Mutational analysis of a minibinder against a Kurthia cadmium efflux system accessory protein

The target was the cadmium efflux system accessory protein from Kurthia, modeled with this sequence: MAESVCHTDVHVNHHLHISNDTIHKMAVIFKALADPTRLKIIYALVQEKKLCVCEIAQIINSSNATASHHLNYLKEQKLATSERIGKQIYYEIADFHVRQLIEIAQVHSEEDQLV

The starting design was a 66-residue minibinder: SDDEFIEYFIQIFADVLVFREEDDTDRIIAFVRMEAKDVKMSDEDTARAAARVVEIAQRKLREARQ

Co-folded model of the target and the binder:
Amino acid sequence: MAESVCHTDVHVNHHLHISNDTIHKMAVIFKALADPTRLKIIYALVQEKKLCVCEIAQIINSSNATASHHLNYLKEQKLATSERIGKQIYYEIADFHVRQLIEIAQVHSEEDQLV
Amino acid sequence: SDDEFIEYFIQIFADVLVFREEDDTDRIIAFVRMEAKDVKMSDEDTARAAARVVEIAQRKLREARQ
Repeated sequence: MAESVCHTDVHVNHHLHISNDTIHKMAVIFKALADPTRLKIIYALVQEKKLCVCEIAQIINSSNATASHHLNYLKEQKLATSERIGKQIYYEIADFHVRQLIEIAQVHSEEDQLV
Repeated sequence: SDDEFIEYFIQIFADVLVFREEDDTDRIIAFVRMEAKDVKMSDEDTARAAARVVEIAQRKLREARQ
């Protein structure tokens, strides 16, 4: 019986219950998070809830300009939100799902595949 | 005060625009309006902040490119 080779008439039913629009939006999210500096920022916001530009700059060991750029990029991708508190602008993660995404990625990354 | 916040706002977003090398006046104004809305800045303060961000970012980019 000849099996295991893809043929032009393969009868494997794959039912993708996801729109192309949703797939594209998911890809945008992962592209935004693929930068280690942006990952550090999001992780810090998950841990600390709200942080201003200066605090983020210290955490990532970068300038205020660099921190501001990354924070605004994350906000443009709807991964973070901002608000005025007193005389400063504070950022936080956009919602609970962003928190879950980061926590799951951390758990997976810390799984010991080699001992 | 609000004036102290507005100066902070101007500095933050001028730096972002310089980092991005964005010097188009209309794009800078649109960006500042979006950010000002998120922090509930008045229309009057937004217009003044946008004018200042345009001037600062365009000046810094001209200086950096010499």

All structures and outcomes described here were computed rather than measured, so every statement about binding is a prediction drawn from a modeled interface.

Trial 1 combined D2F and E35D, and predicted affinity was far lower than for the starting design. The binder's D2, in helix 1, had formed a salt bridge with target R84, and its E35, in helix 2, another with target K75. The variant could not be placed on the target with confidence. Phenylalanine cannot form a salt bridge, and aspartate keeps the charge on a shorter side chain, so either mutation may have been responsible. The starting design remained the current lead.

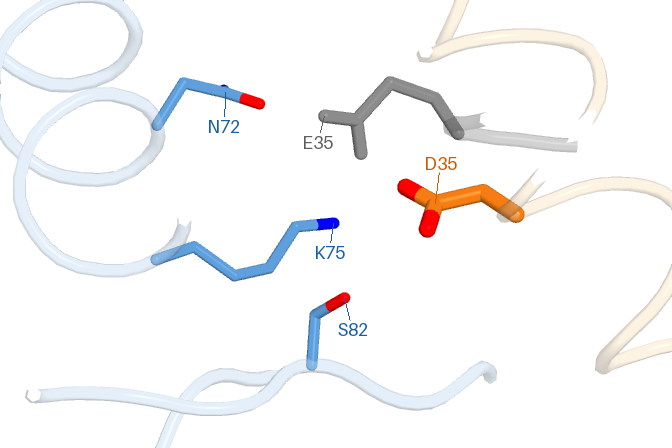
E35D near target N72, K75 and S82, with the variant laid onto the earlier design's pose; in all close-ups the old side chain is gray, the new one orange and the target's residues blue. These views use one predicted model apiece and draw its polar contacts as dashes; the description keeps to bonds found in a majority of the models.

Trial 2 paired F13Y with F19E in helix 1 and gave a poorer predicted binder. Binder Y13 kept the phenylalanine's contact with target I89 and added a hydrogen bond to target Y91. Binder F19 had rested against target T66 and H69, whereas E19 reached only H69. The binder also lost the hydrogen bond from R20 to target H69 and the packing of V39 on target I89. These losses may have outweighed the new bond, and neither mutation was kept.

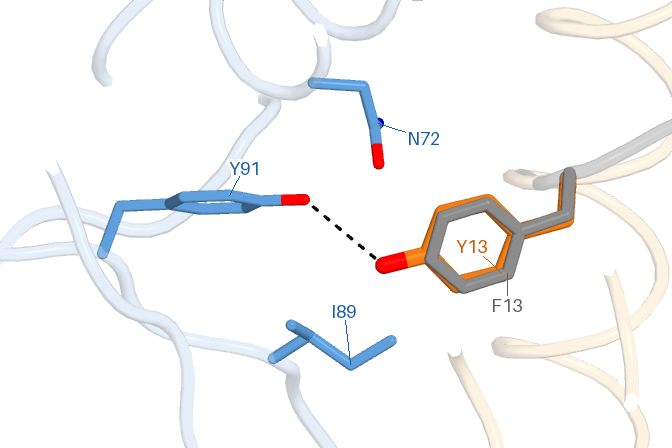
F13Y with target N72, I89 and Y91.

Y8N, in trial 3, was favored by the calculation. The binder's tyrosine in helix 1 had lain against target Q88 and I89; the smaller asparagine instead made a hydrogen bond to the backbone of K87, in the adjoining target loop. Binder I12 gained contact with target I89, V16 shifted from target H69 to N72, and R20 lost its hold on H69. An amide is well suited to pairing with exposed loop backbone, which may explain the gain. This variant became the current lead.

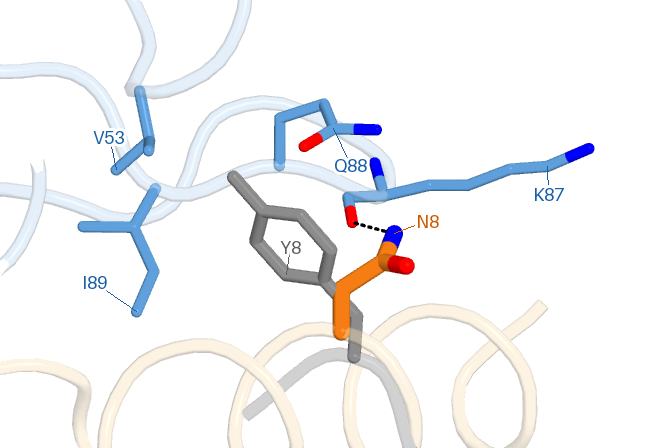
Y8N with target V53, K87, Q88 and I89.

In trial 4, F31I left predicted affinity essentially unchanged. Binder F31, in helix 2, had packed against target N72, while isoleucine made no lasting contact with the target. Binder F13 moved from target I89 to N72, perhaps compensating, and binder E35 came close to the like-charged target E76. The ring at position 31 therefore appeared dispensable, but the current lead was retained.

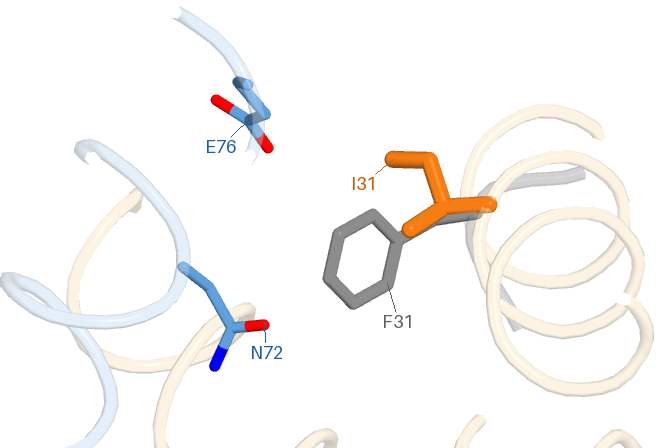
F31I with target N72 and E76.

Trial 5 tested F5M, which was strongly disfavored by the calculation. Binder F5, near the start of helix 1, had packed against target R84, K87, Q88 and I89, where a loop joins two strands. With methionine, no reliable binding arrangement emerged. Although hydrophobic, methionine is narrow and flexible, and it probably could not replace the broad, rigid surface of the ring.

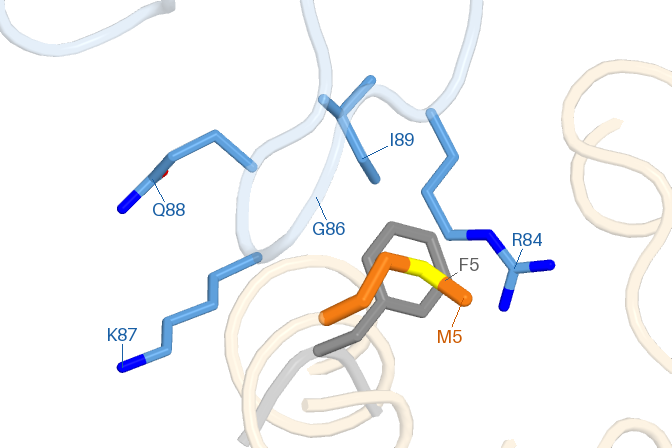
F5M with target R84, G86, K87, Q88 and I89.

The F9S variant of trial 6 was a much poorer predicted binder. Both phenylalanine and serine at this helix 1 position only grazed target I89, so the interface contacts did not explain the result. The large hydrophobic residue may have supported the binder's own fold or the placement of neighboring side chains.

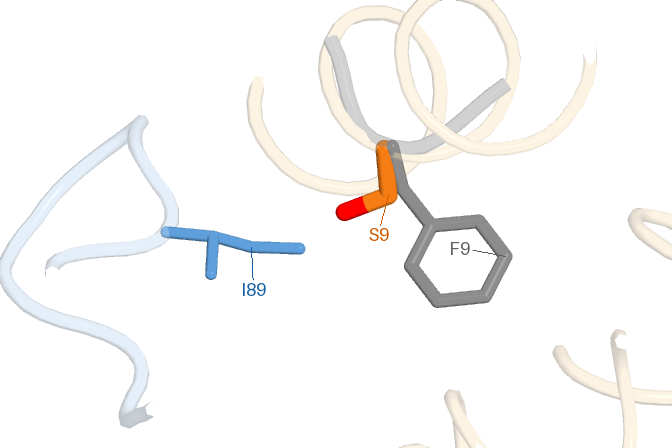
F9S with target I89.

Predicted affinity was lower with F19L in trial 7. Leucine packed against target H69, as the binder's phenylalanine had in the current lead, but farther back along helix 1, I12 lost contact with target I89 and V16 with target N72. An aromatic ring may have seated the helix better against the histidine than the smaller aliphatic side chain did.

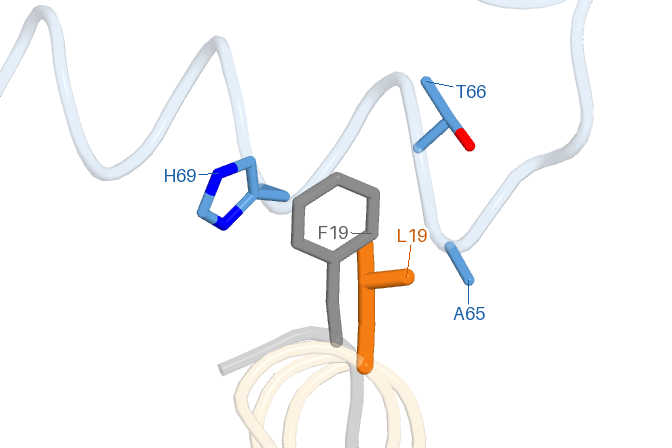
F19L with target A65, T66 and H69.

Trial 8 introduced F9Y and V16L together, and the calculation disfavored the pair. Binder Y9 packed on target I89, which F9 had only brushed, and binder L16 added target H69 to the valine's contacts with S68 and N72. Elsewhere, binder F19, R20 and V39 gained interactions, while I12, D15 and F31 lost their packing on target I89, A65 and N72, respectively. The larger side chains seemed to rearrange the interface without improving its fit, though their effects could not be separated.

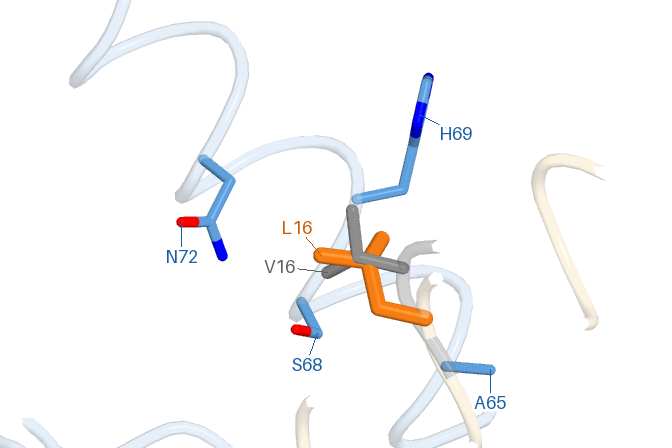
V16L with target A65, S68, H69 and N72.

D38W, tested in trial 9, lowered predicted affinity sharply. The binder's aspartate in helix 2 had formed a salt bridge with target K75. Tryptophan instead lay against target K75 and T81, and binder V39 gained contact with target R84. The added nonpolar surface was apparently a poor exchange for a negative charge beside the lysine.

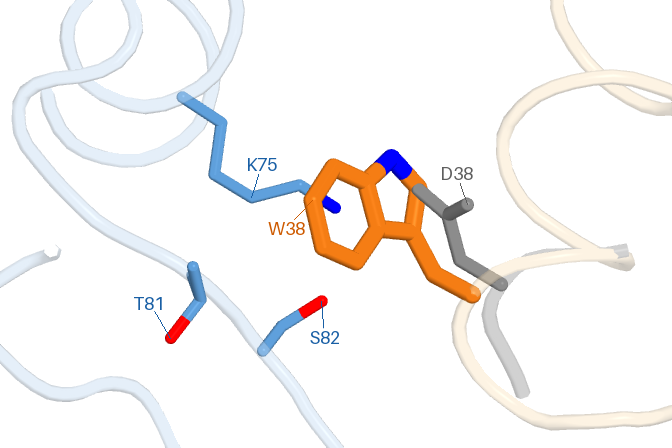
D38W with target K75, T81 and S82.

In trial 10, F31G produced a far poorer predicted binder. The side chain that had touched target N72 was removed, and the model no longer settled on a trustworthy complex. Because isoleucine had given up the same contact without penalty, that loss alone was an unlikely cause. More plausibly, glycine destabilized the binder's helix 2 or removed hydrophobic bulk that isoleucine had still supplied.

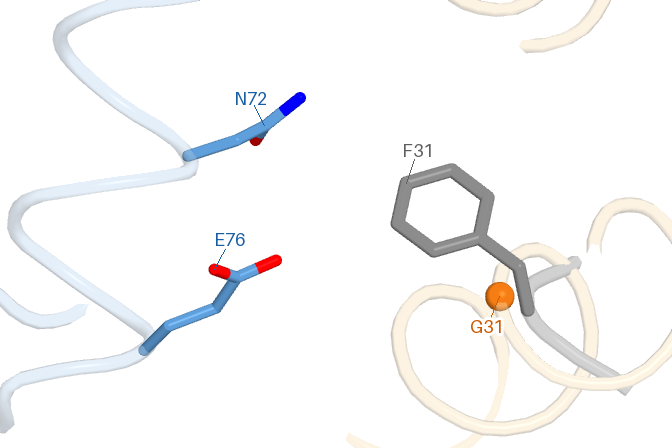
F31G with target N72 and E76.

Trial 11 made the mutation N8K, and predicted affinity was lower. The binder's lysine packed against target Q88 but gave up the asparagine's hydrogen bond to the backbone of target K87. Tyrosine had also touched Q88 without making that bond, so both comparisons suggested that the backbone interaction mattered more than packing at this position.

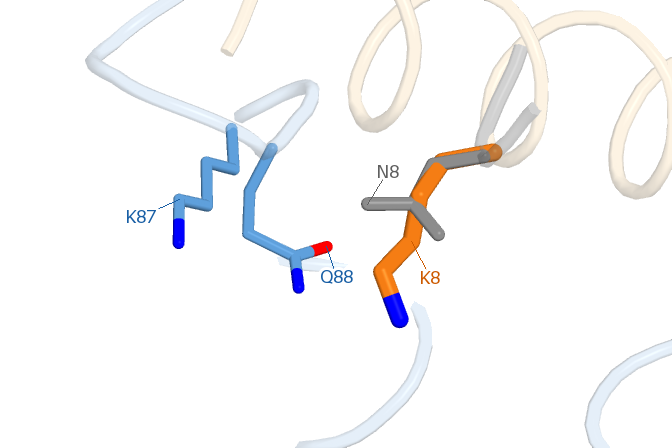
N8K with target K87 and Q88.

The calculation strongly disfavored E35I in trial 12. In the current lead, binder E35 made a hydrogen bond to target N72 and a salt bridge with target K75. An isoleucine side chain can form neither, and the variant's position on the target was left uncertain. This stretch of the target helix appeared to need a polar partner.

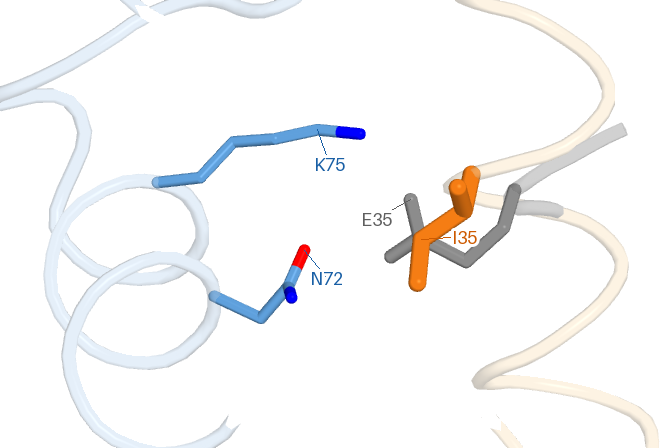
E35I with target N72 and K75.

With F5G, in trial 13, predicted affinity was far lower. Glycine removed the binder's ring from its seat among target R84, K87, Q88 and I89, and no dependable complex was obtained. Glycine can also weaken a helix, but the similar result with methionine, a good helix former, pointed to the missing ring as the shared cause.

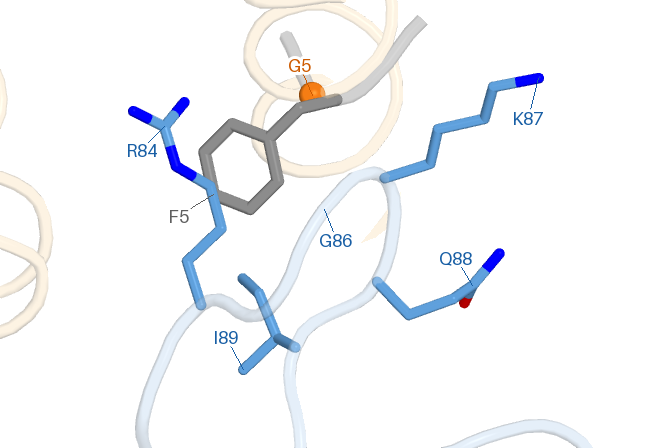
F5G with target R84, G86, K87, Q88 and I89.

Trial 14 tested I12Q and yielded a better predicted binder. The binder's isoleucine, in the middle of helix 1, had packed on target V53 and I89. Glutamine kept the V53 contact, gave up I89 and formed a hydrogen bond with target Y91, while binder V16 lost contact with target N72. Glutamine probably suited this mixed surface because its methylene groups could pack while its amide reached the tyrosine. The current lead now carried Y8N and I12Q.

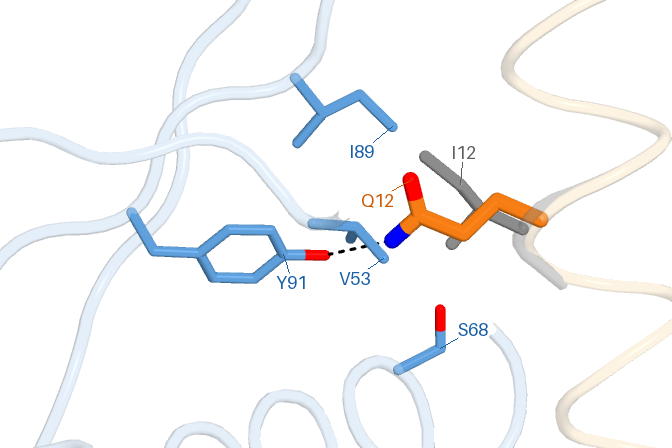
I12Q with target V53, S68, I89 and Y91.

E4T and F5M, combined in trial 15, were heavily disfavored by the calculation. Binder T4 still touched target K87 but lacked the glutamate's salt bridge to it. Binder M5 reached target R84 and K87, but not Q88 and I89 as the ring had. In addition, binder V39 left target E83 and binder F13 gained target N72. F5M alone had already caused a large predicted loss, so the cost of E4T could not be judged.

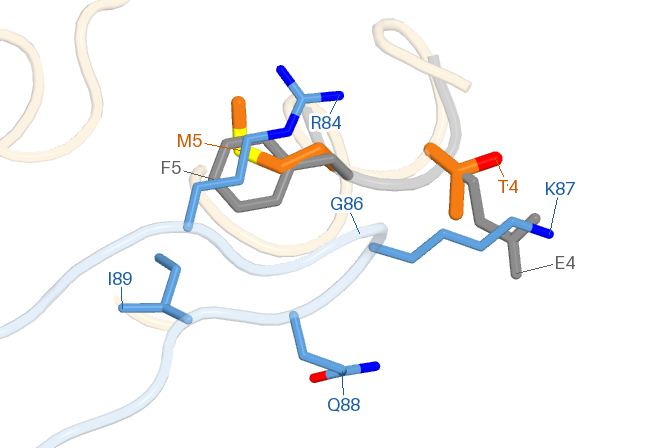
F5M and E4T with target R84, G86, K87, Q88 and I89.

Trial 16 joined E4F with D38A, and predicted affinity was much lower. Binder F4 packed on target K87 without the former salt bridge, and binder A38 made only glancing contact with target K75 and S82 in place of its bridge to K75. Binder F13 again picked up target N72. The loss of charge pairing was the likely cause, consistent with D38W, although the share due to each mutation was unresolved.

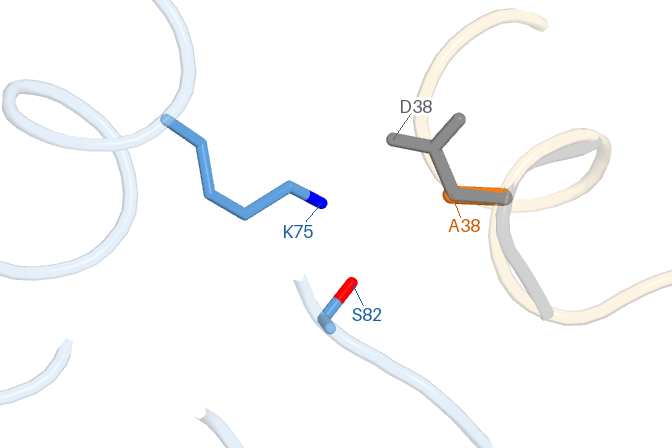
D38A with target K75 and S82.

The variant of trial 17, carrying E4V and R20T, was a poorer predicted binder. Valine preserved packing on target K87 but not the salt bridge. Toward the far end of helix 1, binder R20 had packed against and hydrogen-bonded to target H69 and formed a salt bridge with target E76; threonine retained only the packing. Binder Q12 gained packing and a hydrogen bond with target S68, which apparently did not make up for these losses.

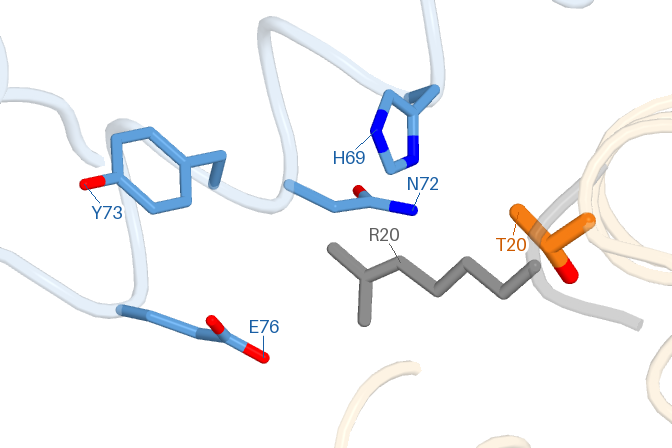
R20T with target H69, N72, Y73 and E76.

Trial 18 combined M34R and E35N in helix 2, and predicted affinity was higher. Neither methionine nor arginine at binder position 34 made a persistent target contact. Binder N35 kept the hydrogen bond to target N72 and replaced the salt bridge to K75 with a hydrogen bond. Binder V16 regained target H69, R20 gained a hydrogen bond to target N72, and D38 added packing on target K75. A neutral amide may have preserved the polar interactions while avoiding repulsion from nearby target E76, but a contribution from M34R could not be excluded. Both mutations were kept.

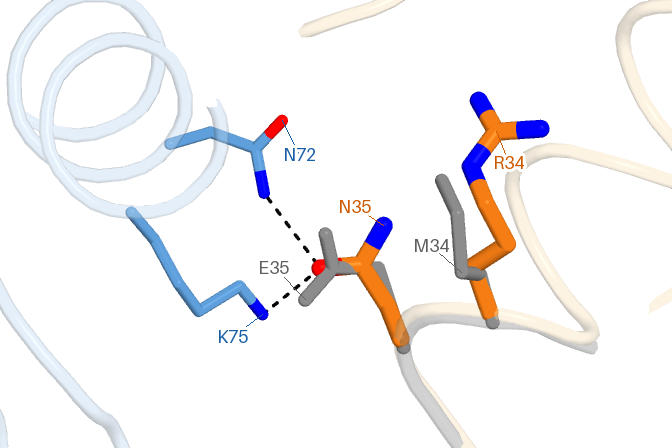
E35N and M34R with target N72 and K75.

The best design overall thus carried Y8N, I12Q, M34R and E35N. It was a far better predicted binder than the starting design, and its interface was modeled with confidence. Its sequence was: SDDEFIENFIQQFADVLVFREEDDTDRIIAFVRRNAKDVKMSDEDTARAAARVVEIAQRKLREARQ

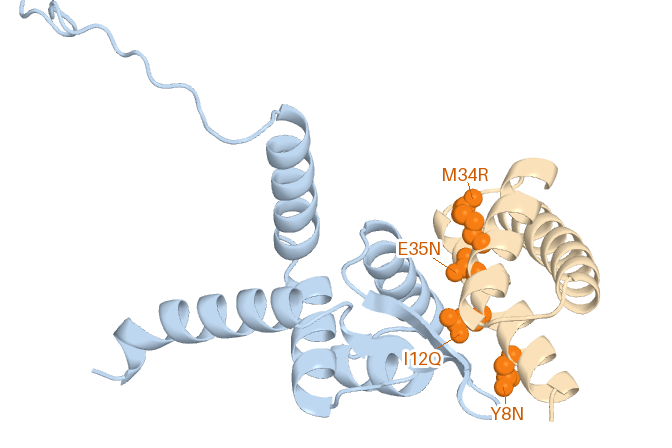
The whole final complex, with the target in pale blue, the binder in pale orange and the side chains that differ from the starting design as orange spheres.

Taken together, the predictions favored a binder that engaged both the target's strands and loop and its helical face from A65 to E76. On the strand side, they called for phenylalanine at binder position 5 to pack among target R84, K87, Q88 and I89. Amides were preferred at binder positions 8 and 12, with asparagine bonding to the target K87 backbone and glutamine to target Y91. Acidic residues at binder positions 2 and 4 paired with target R84 and K87, although their value was tested only alongside other mutations.

On the helical side, the calculation favored phenylalanine at binder position 19 against target H69, aspartate at 38 opposite target K75, and a polar residue at 35 able to bond with target N72 and K75, with asparagine, accompanied by R34, faring best. Arginine at binder position 20, linking target H69, N72 and E76, also appeared useful, though it was never replaced alone. Binder positions 9 and 31 seemed to need hydrophobic bulk, perhaps to support the fold. The changes to avoid, according to the predictions, were removing the ring at position 5, placing very small residues at 9 or 31, and exchanging the polar partners of target K75 for nonpolar side chains, even when these added packing.